# Antibody Fv design against a Sphingobacteriaceae HTH domain-containing protein

The target is an HTH domain-containing protein from Sphingobacteriaceae.

Target sequence: MRSKINLYESLDYLISSSSTGTRKELANKFGVSERTISRYLEMMNENGAAIRYNRLKRSFCYQKPGRFIVALEFRPSI

Starting Fv, numbered sequentially along each chain: VH: QVQLVQSGAEVKKPGSSVKVSCKASGYTFTEFNINWVRQAPGQGLEWMGEIDPLDGEAYYNEKFKAKATITADKSTSTAYMELSSLRSEDTAVYYCARERKETSDELAYWGQGTTVTVSS VL: DIQMTQSPSSLSASVGDRVTITCRASQDIDESLNWYQQKPGKAPKLLIYYADDLTSGVPSRFSGSGSGTDFTFTISSLQPEDIATYFCQQETDGTITFGGGTKVEIK

Here is the predicted structure of the unmutated complex.
Amino acid sequence: MRSKINLYESLDYLISSSSTGTRKELANKFGVSERTISRYLEMMNENGAAIRYNRLKRSFCYQKPGRFIVALEFRPSI
Amino acid sequence: QVQLVQSGAEVKKPGSSVKVSCKASGYTFTEFNINWVRQAPGQGLEWMGEIDPLDGEAYYNEKFKAKATITADKSTSTAYMELSSLRSEDTAVYYCARERKETSDELAYWGQGTTVTVSS
Amino acid sequence: DIQMTQSPSSLSASVGDRVTITCRASQDIDESLNWYQQKPGKAPKLLIYYADDLTSGVPSRFSGSGSGTDFTFTISSLQPEDIATYFCQQETDGTITFGGGTKVEIK
Repeated sequence: MRSKINLYESLDYLISSSSTGTRKELANKFGVSERTISRYLEMMNENGAAIRYNRLKRSFCYQKPGRFIVALEFRPSI
Repeated sequence: QVQLVQSGAEVKKPGSSVKVSCKASGYTFTEFNINWVRQAPGQGLEWMGEIDPLDGEAYYNEKFKAKATITADKSTSTAYMELSSLRSEDTAVYYCARERKETSDELAYWGQGTTVTVSS
Repeated sequence: DIQMTQSPSSLSASVGDRVTITCRASQDIDESLNWYQQKPGKAPKLLIYYADDLTSGVPSRFSGSGSGTDFTFTISSLQPEDIATYFCQQETDGTITFGGGTKVEIK
């Protein structure tokens, strides 16, 4: 199974380049369900990504300039 | 709470046009598409098209592309659908609806419907 | 376009009966199927999304199941207020298509 971080990074690349295709095509590409794709897109929007589907481009697109970044970090307490 | 309030019933003669309004409230109008759905008397539901209110880009079901013009006015949070060259088979209830989430197509919020009757 | 075939077109049942409605897609739509209730003279109401997720405030007697091409909507114990027409709707390939509807009546 692909890691969740890798899936977010791959979605960000495809969304930023307006090359996702439909939700079904994304689901097929990543080997996950359409419901899973929807959950990822919703999480990205809950974090400010402003993603919408553009039917003329056949792609999910950011509605404002930006990139979605997922990072893991440890913060020592000093 | 999200609300969509549509303009009142219309009775029209064949060959005329009608413009139905859909006033949105309770959310940021430009963040969600507005969809239009038709229901002829005693019939099922047909998706007609949608509009992105942010840039005014509309996308149509091919069946209705020559019949309908969908627009939005973001300053009044109002979407419009104009039907041209009305015929008796355009008699229907017309609904506006908003999606549940920005990236989904399930229609969670509906206007009350606008009855358009086309008769001589 | 994806065709949605809904059956039966109508049914009559008694209060307390289990009611089952089916919806078939002309091609695989994964879990991207929604169910609506429409009472006479009213707008449709979204009951179920993603095949089996209940919309907030919808009674638990309503349920959905299925994936791929074959989907089922169930009312476990029919109530008088459930008299309505029920529609399925697909949202997979960047299109929106409704089933023909099922009219549910009380005997």

All structures and binding outcomes here are computed predictions rather than measurements.

## Heavy-chain T103V/light-chain D93T

Heavy-chain T103, in CDR-H3, rests against the target's L41, I51 and F60, while light-chain D93, in CDR-L3, grazes target T22. How is T103V/D93T predicted to alter recognition compared with the starting design, the initial baseline?

Result: Predicted recognition worsens, so the baseline stays. Valine keeps the hydrophobic contacts and adds a backbone hydrogen bond to target R23, and threonine still only grazes T22. These contacts do not explain the decline, and neither change can be blamed alone.

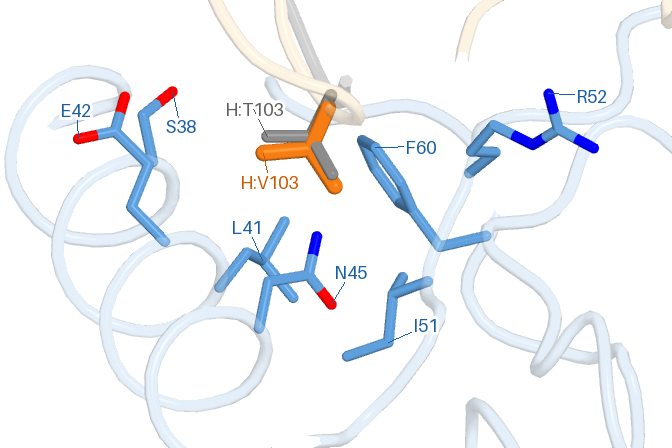
Heavy-chain T103V near target L41, I51 and F60, with the old side chain gray, the new one orange and target residues blue. Here and below, any dashes link polar atoms that lie close in one sampled model; some don't hold up in repeat predictions, and the text doesn't count them.

## Light-chain D93P

This candidate puts proline in place of light-chain D93, which only brushes target T22. What effect is D93P expected to have on recognition?

Result: Recognition suffers in the model, and the change is dropped. Proline settles against T22, and light-chain D53 gains a salt bridge to target R39, but light-chain T92 loses its hydrogen bond to target E34. Proline may constrain the loop unfavorably, or the aspartate's charge may be useful near the target's basic residues.

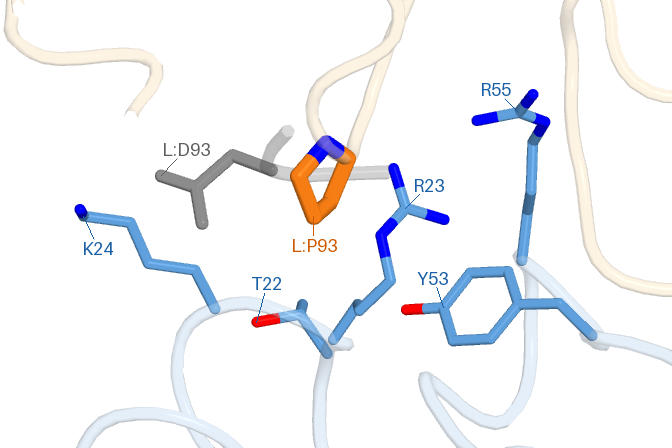
Light-chain D93P beside target T22, R23 and K24.

## Light-chain I29L

Light-chain I29, in CDR-L1, makes marginal contact with target E34. Is predicted binding diminished in the I29L candidate?

Result: No, predicted binding is about the same, and the baseline keeps isoleucine. Leucine has equally little contact with E34, so this swap between similar hydrophobic side chains probably goes largely unfelt by the target.

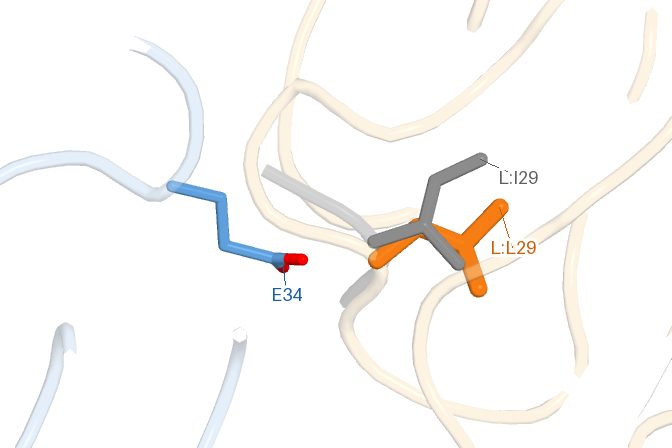
Light-chain I29L beside target E34.

## Heavy-chain R100I/T103P

In CDR-H3, heavy-chain R100 forms a salt bridge with target E42, and heavy-chain T103 covers target L41, I51 and F60. Would R100I/T103P be predicted to bind better or worse than the baseline?

Result: Worse, by prediction, so neither change is kept. Isoleucine finds no lasting contact with the target. Proline retains the hydrophobic patch and also reaches target R52, while the backbone of heavy-chain E102 gains a hydrogen bond to target N45. The lost salt bridge may outweigh these additions, although proline's rigidity could also be costly.

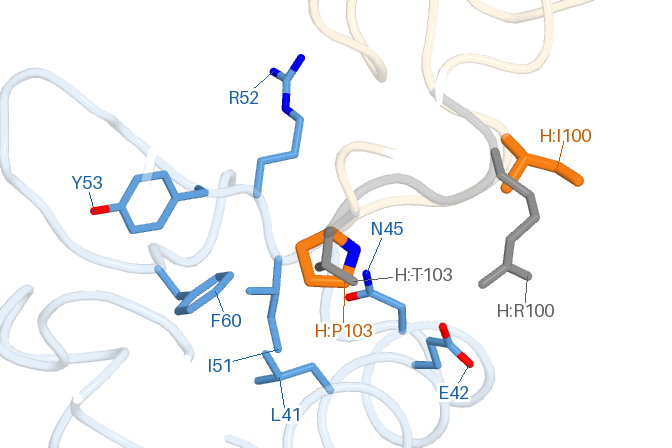
Heavy-chain R100I/T103P with target L41, E42, I51, R52 and F60.

## Light-chain S32N/D93L

Light-chain S32, in CDR-L1, hydrogen-bonds to target E34, and light-chain D93 lies just within reach of target T22. Would you expect S32N/D93L to help the binder engage the target?

Result: No, it is expected to hinder engagement, and the baseline stands. Asparagine hydrogen-bonds to target R23 as well as E34, and leucine nestles against target T22, R23, Y53 and F60. However, light-chain D28 and T92 lose their hydrogen bonds to target K24 and E34, respectively, and light-chain D30 leaves target S33. The larger side chains seem to gain contacts at their neighbors' expense.

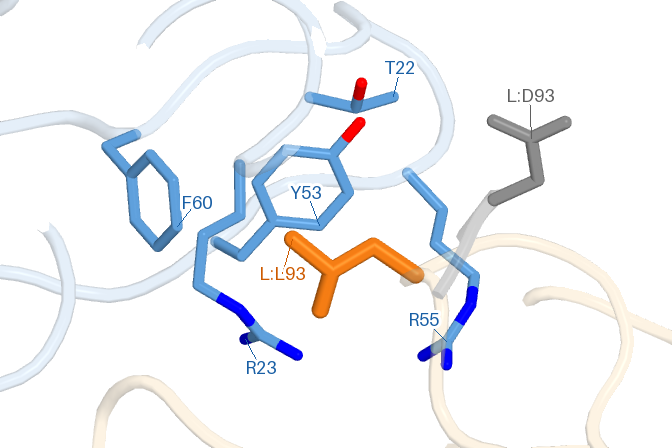
Light-chain D93L among target T22, R23, Y53 and F60, with the old binder superimposed on the new pose.

## Heavy-chain Y59D

Heavy-chain Y59, in CDR-H2, lies against target R55 and L56. Does the Y59D candidate retain less predicted affinity than the baseline?

Result: Yes, it is predicted to retain far less, and tyrosine stays. The model gives no reliable bound arrangement from which to read new contacts. A short, charged aspartate probably cannot replace the ring's broad contact with arginine and leucine, even though its charge complements R55.

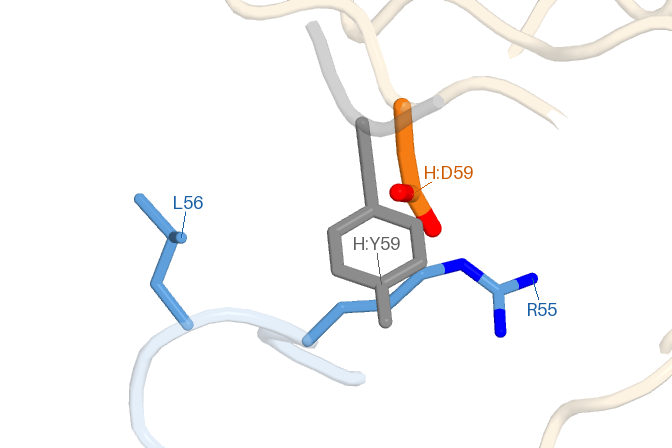
Heavy-chain Y59D beside target R55 and L56.

## Heavy-chain N33E/E102Q

Heavy-chain N33, in CDR-H1, skims target R52 and Y53, while heavy-chain E102, in CDR-H3, leans on R52. How does N33E/E102Q alter modelled recognition?

Result: Modelled recognition worsens, and both changes are set aside. The new glutamate remains at the fringe of R52 and Y53. Glutamine keeps the R52 contact and adds a hydrogen bond to target N45. The contacts offer no clear cause, though the negative charge may be less well accommodated at position 33 than at 102.

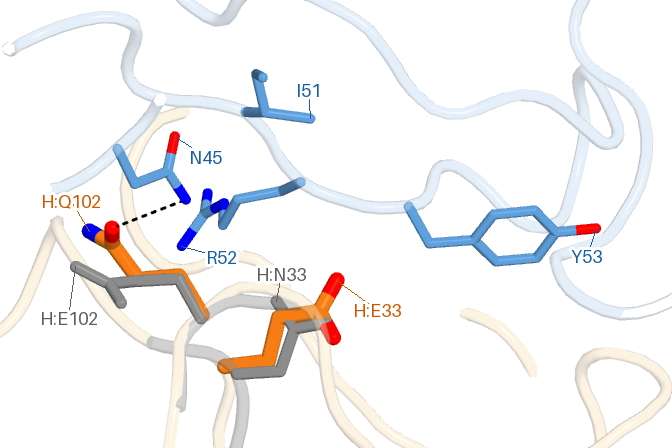
Heavy-chain N33E/E102Q with target N45, R52 and Y53.

## Heavy-chain F32Y/light-chain D52Y

Heavy-chain F32, in CDR-H1, scarcely meets target R52, whereas light-chain D52, in CDR-L2, forms a salt bridge with target R35. What is the predicted effect of F32Y/D52Y on recognition?

Result: Recognition looks essentially the same in the model, so the baseline is retained. The heavy-chain tyrosine remains peripheral. The new light-chain tyrosine lies along R35 and hydrogen-bonds to it, while light-chain Y50 loses its packing there. One way of holding the arginine appears to replace another.

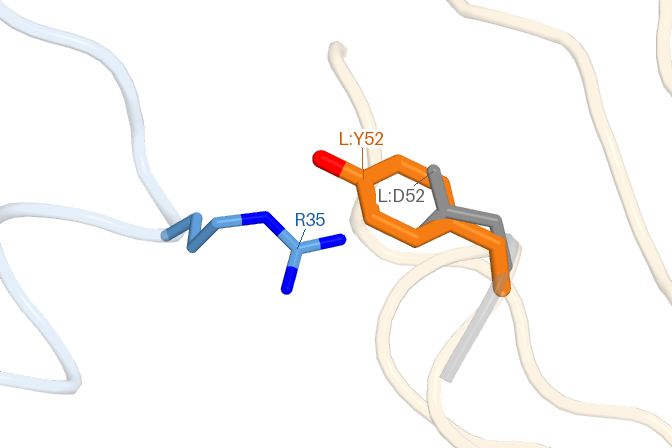
Light-chain D52Y beside target R35.

## Light-chain D53Q/G94Y

Light-chain D53, in CDR-L2, makes a salt bridge with target R35, and the backbone of light-chain G94, in CDR-L3, hydrogen-bonds to target R55. Is computed binding diminished in the D53Q/G94Y candidate?

Result: Yes, computed binding is diminished, and the pair is discarded. The binder cannot be placed with confidence. Removing a negative charge beside R35 could be responsible, as could forcing a bulky aromatic ring into the glycine's place, but this candidate cannot separate the two.

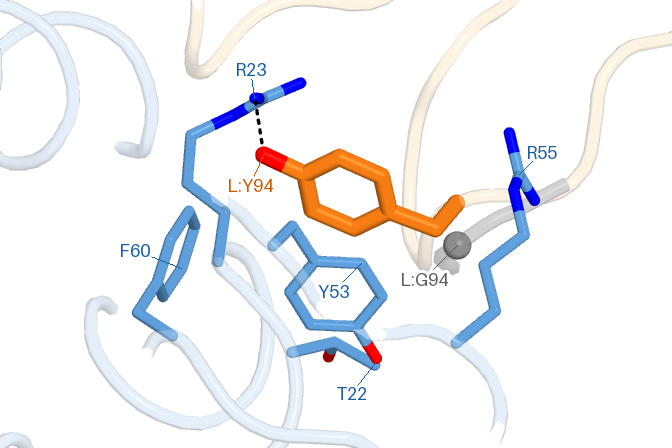
Light-chain G94Y with target R23, Y53, R55 and F60.

## Heavy-chain P53K

Heavy-chain P53, in CDR-H2, has only glancing contact with target R52. Would P53K be expected to bind better or worse than the baseline?

Result: It is expected to bind worse, so proline stays. The bound geometry is uncertain. Proline may help shape the loop, and lysine would bring a positive charge close to that of R52.

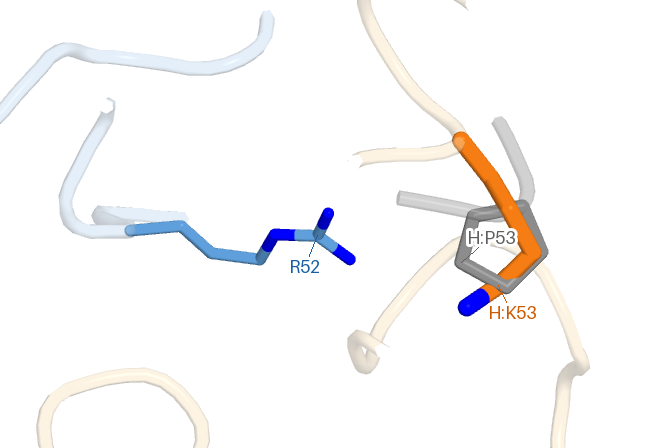
Heavy-chain P53K beside target R52.

## Light-chain T95K

Light-chain T95, in CDR-L3, just reaches target R55. Would you expect T95K to help engagement?

Result: No, it is predicted to hinder engagement severely and is rejected. No dependable complex emerges. In the baseline, R55 forms salt bridges with heavy-chain E50 and D105, so a nearby lysine might repel the arginine, crowd it or compete for its partners.

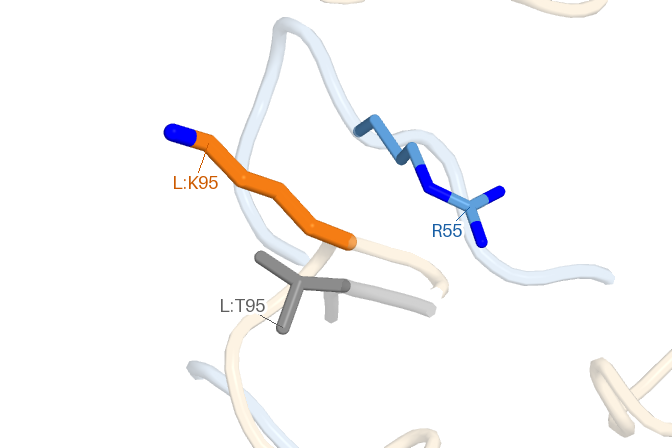
Light-chain T95K beside target R55.

## Heavy-chain N33V/Y59W

Heavy-chain N33 lightly contacts target R52 and Y53, and heavy-chain Y59 presses against target R55 and L56. Does N33V/Y59W retain less modelled affinity than the baseline?

Result: Yes, modelled affinity is much lower, and neither change advances. The structure is too uncertain to assign contacts. Tryptophan may be too large for the tyrosine's site, or valine may remove a useful polar group near R52.

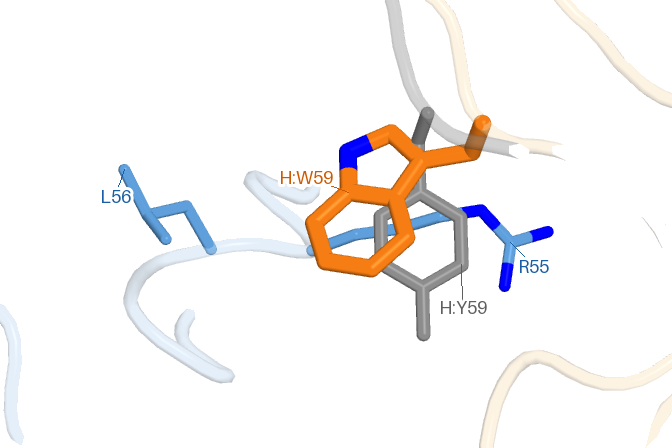
Heavy-chain Y59W beside target R55 and L56.

## Heavy-chain E102P/light-chain D53E

Heavy-chain E102 rests on target R52, and light-chain D53 pairs with the charge of target R35. How does E102P/D53E alter predicted recognition?

Result: Predicted recognition improves, and this candidate becomes the baseline. Proline preserves the R52 contact, light-chain E53 forms salt bridges with both target R35 and R39, and light-chain E91 now fits against target R23. Glutamate's extra length plausibly helps it span the arginines, while proline may steady CDR-H3. Neither change can take the credit alone.

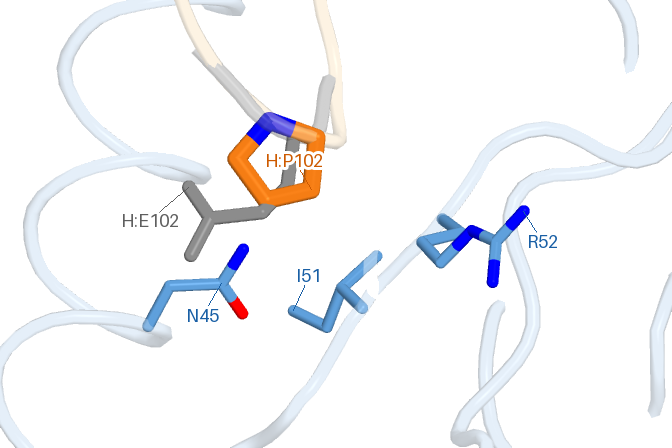
Heavy-chain E102P with target N45, I51 and R52.

## Heavy-chain D55N

Heavy-chain D55, in CDR-H2, has no persistent contact with the target. What does D55N do to recognition in the model?

Result: Recognition is predicted to improve, and D55N joins the baseline. Asparagine has no persistent contact either, so direct interactions do not explain the gain. Removing a charge from this acidic loop might ease repulsion within it.

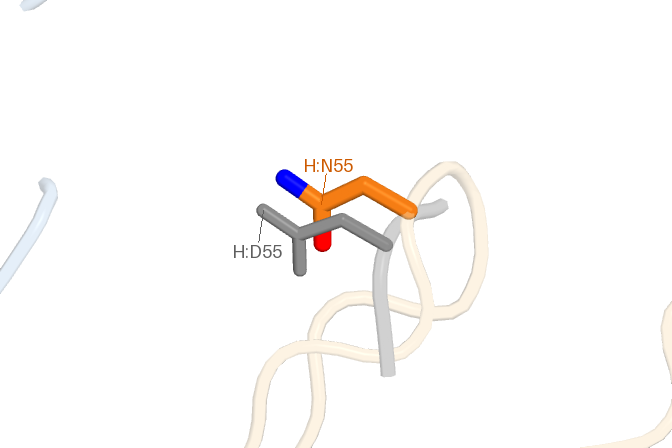
Heavy-chain D55N, with no target residue near enough to be drawn.

## Heavy-chain F32W/L54F

Heavy-chain F32 grazes target R52, and heavy-chain L54, in CDR-H2, brushes target R52 and Q63. Is predicted binding diminished in the F32W/L54F candidate?

Result: No, predicted binding is essentially unchanged, and the baseline remains. Both new rings make only faint contact with R52, and the touch on Q63 disappears. Extra aromatic bulk seems to find little to hold at this edge.

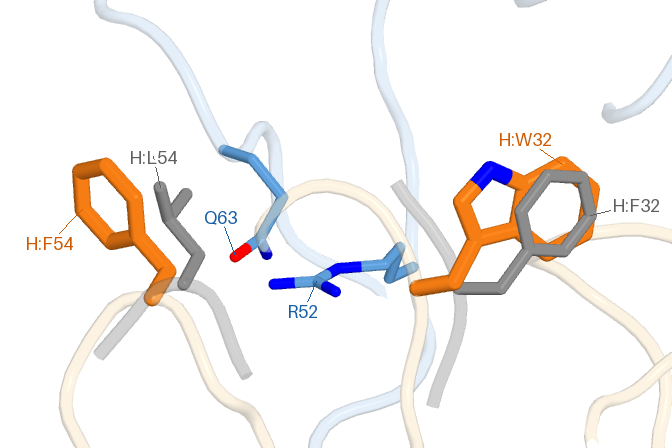
Heavy-chain F32W/L54F with target R52 and Q63.

## Light-chain T92W

Light-chain T92, in CDR-L3, hydrogen-bonds to target E34. Would T92W bind better or worse than the baseline in the model?

Result: It is predicted to bind far worse, so threonine stays. Tryptophan lies against target K24 and E34 without making that hydrogen bond. Light-chain Y50 and E91 lose hydrogen bonds that they make in the baseline to target E42 and R23, respectively, and light-chain D30 parts from target S33. The large ring probably disturbs the fit across the light chain.

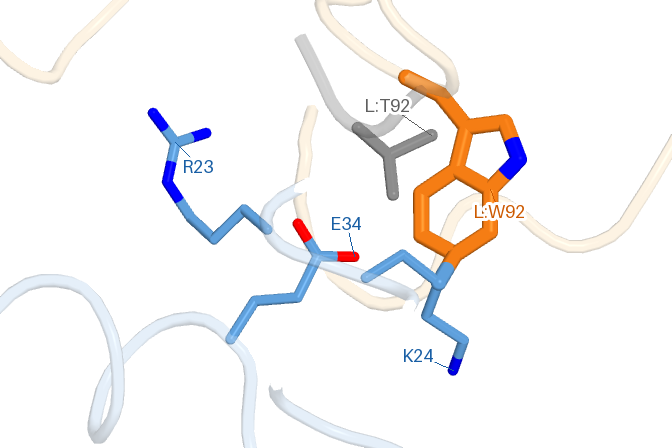
Light-chain T92W among target R23, K24 and E34.

## Light-chain E91Q/G94Q

In CDR-L3, light-chain E91 holds target R23 through a salt bridge and a backbone hydrogen bond, while the backbone of light-chain G94 hydrogen-bonds to target R55. Would you expect E91Q/G94Q to help engagement?

Result: Yes, it is predicted to help, and both changes enter the baseline. Q91 gives up the salt bridge but keeps its backbone bond. Q94 also keeps its backbone bond, lies against target Y53, and adds hydrogen bonds to Y53 and the backbone of R55.

Elsewhere, light-chain T92 settles against target K24 and E34, while heavy-chain P102 leaves target R52 and light-chain Y50 loses its bond to target E42. The flexible, polar side chain at 94 may more than repay these losses, but neither change is tested alone.

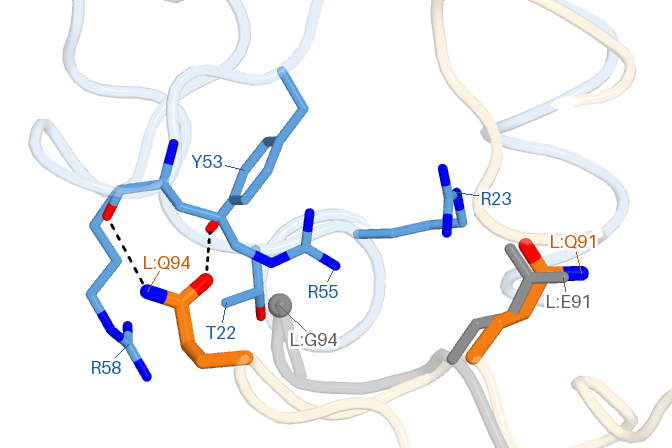
Light-chain E91Q/G94Q with target R23, Y53 and R55.

## Heavy-chain T103V/light-chain S32N

In the current baseline, heavy-chain T103 covers target L41, I51 and F60 and makes a backbone hydrogen bond to target R23. Light-chain S32 hydrogen-bonds to target E34. Does T103V/S32N retain less predicted affinity?

Result: Yes, it is predicted to retain less, and the baseline holds. Both new residues reproduce the old contacts, but their surroundings shift. Heavy-chain P102 returns to target R52, light-chain E53 packs against target R35, and light-chain Y50 trades its backbone bond to R35 for a hydrogen bond to target E42. Light-chain D30 and T92 lose their packing with target S33 and K24, respectively. This mixed exchange gives no clear explanation.

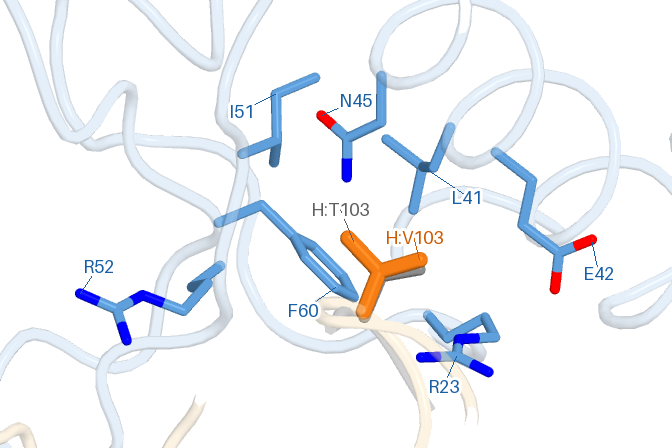
Heavy-chain T103V with target R23, L41, I51 and F60.

## The overall best design

The best design carries heavy-chain D55N/E102P and light-chain D53E/E91Q/G94Q. It is predicted to bind far better than the starting Fv, and its interface is modelled with confidence.

Final sequence: VH: QVQLVQSGAEVKKPGSSVKVSCKASGYTFTEFNINWVRQAPGQGLEWMGEIDPLNGEAYYNEKFKAKATITADKSTSTAYMELSSLRSEDTAVYYCARERKPTSDELAYWGQGTTVTVSS VL: DIQMTQSPSSLSASVGDRVTITCRASQDIDESLNWYQQKPGKAPKLLIYYADELTSGVPSRFSGSGSGTDFTFTISSLQPEDIATYFCQQQTDQTITFGGGTKVEIK

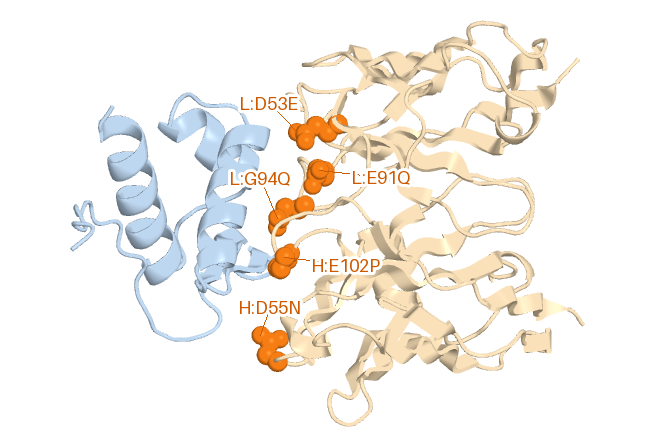
The whole final complex, with the target pale blue, the binder pale orange and side chains that differ from the start as orange spheres.

## What this target wants from a binder

The predictions favor well-placed acidic partners for the target's arginines: heavy-chain E50 and D105 for R55, heavy-chain D52 for R52, and light-chain E31, D52 and E53 for R35, with E53 also reaching R39. Negative charge is not needed everywhere. Neutral asparagine is preferred at heavy-chain 55, and paired changes accommodate tyrosine at light-chain 52 and glutamine at light-chain 91.

They also favor side chains sized to their sites. Heavy-chain W47, in the framework, and Y59 supply aromatic surfaces for target R55, while the compact heavy-chain T103 covers target L41, I51 and F60. Small hydroxyl-bearing residues at light-chain 32 and 92 suit target E34, and the basic heavy-chain R100 complements target E42. Glutamine at light-chain 94, introduced together with E91Q, offers hydrogen bonds to target Y53 and R55.

The predictions disfavor lysine at heavy-chain 53 or light-chain 95, both near target arginines, and tryptophan at light-chain 92. Every candidate that replaces heavy-chain N33, Y59 or T103, or light-chain S32 or D93, also fares worse, although only Y59D and D93P are tested alone. Added contacts are no guarantee of better predicted binding, so each change needs weighing against what the rest of the interface loses.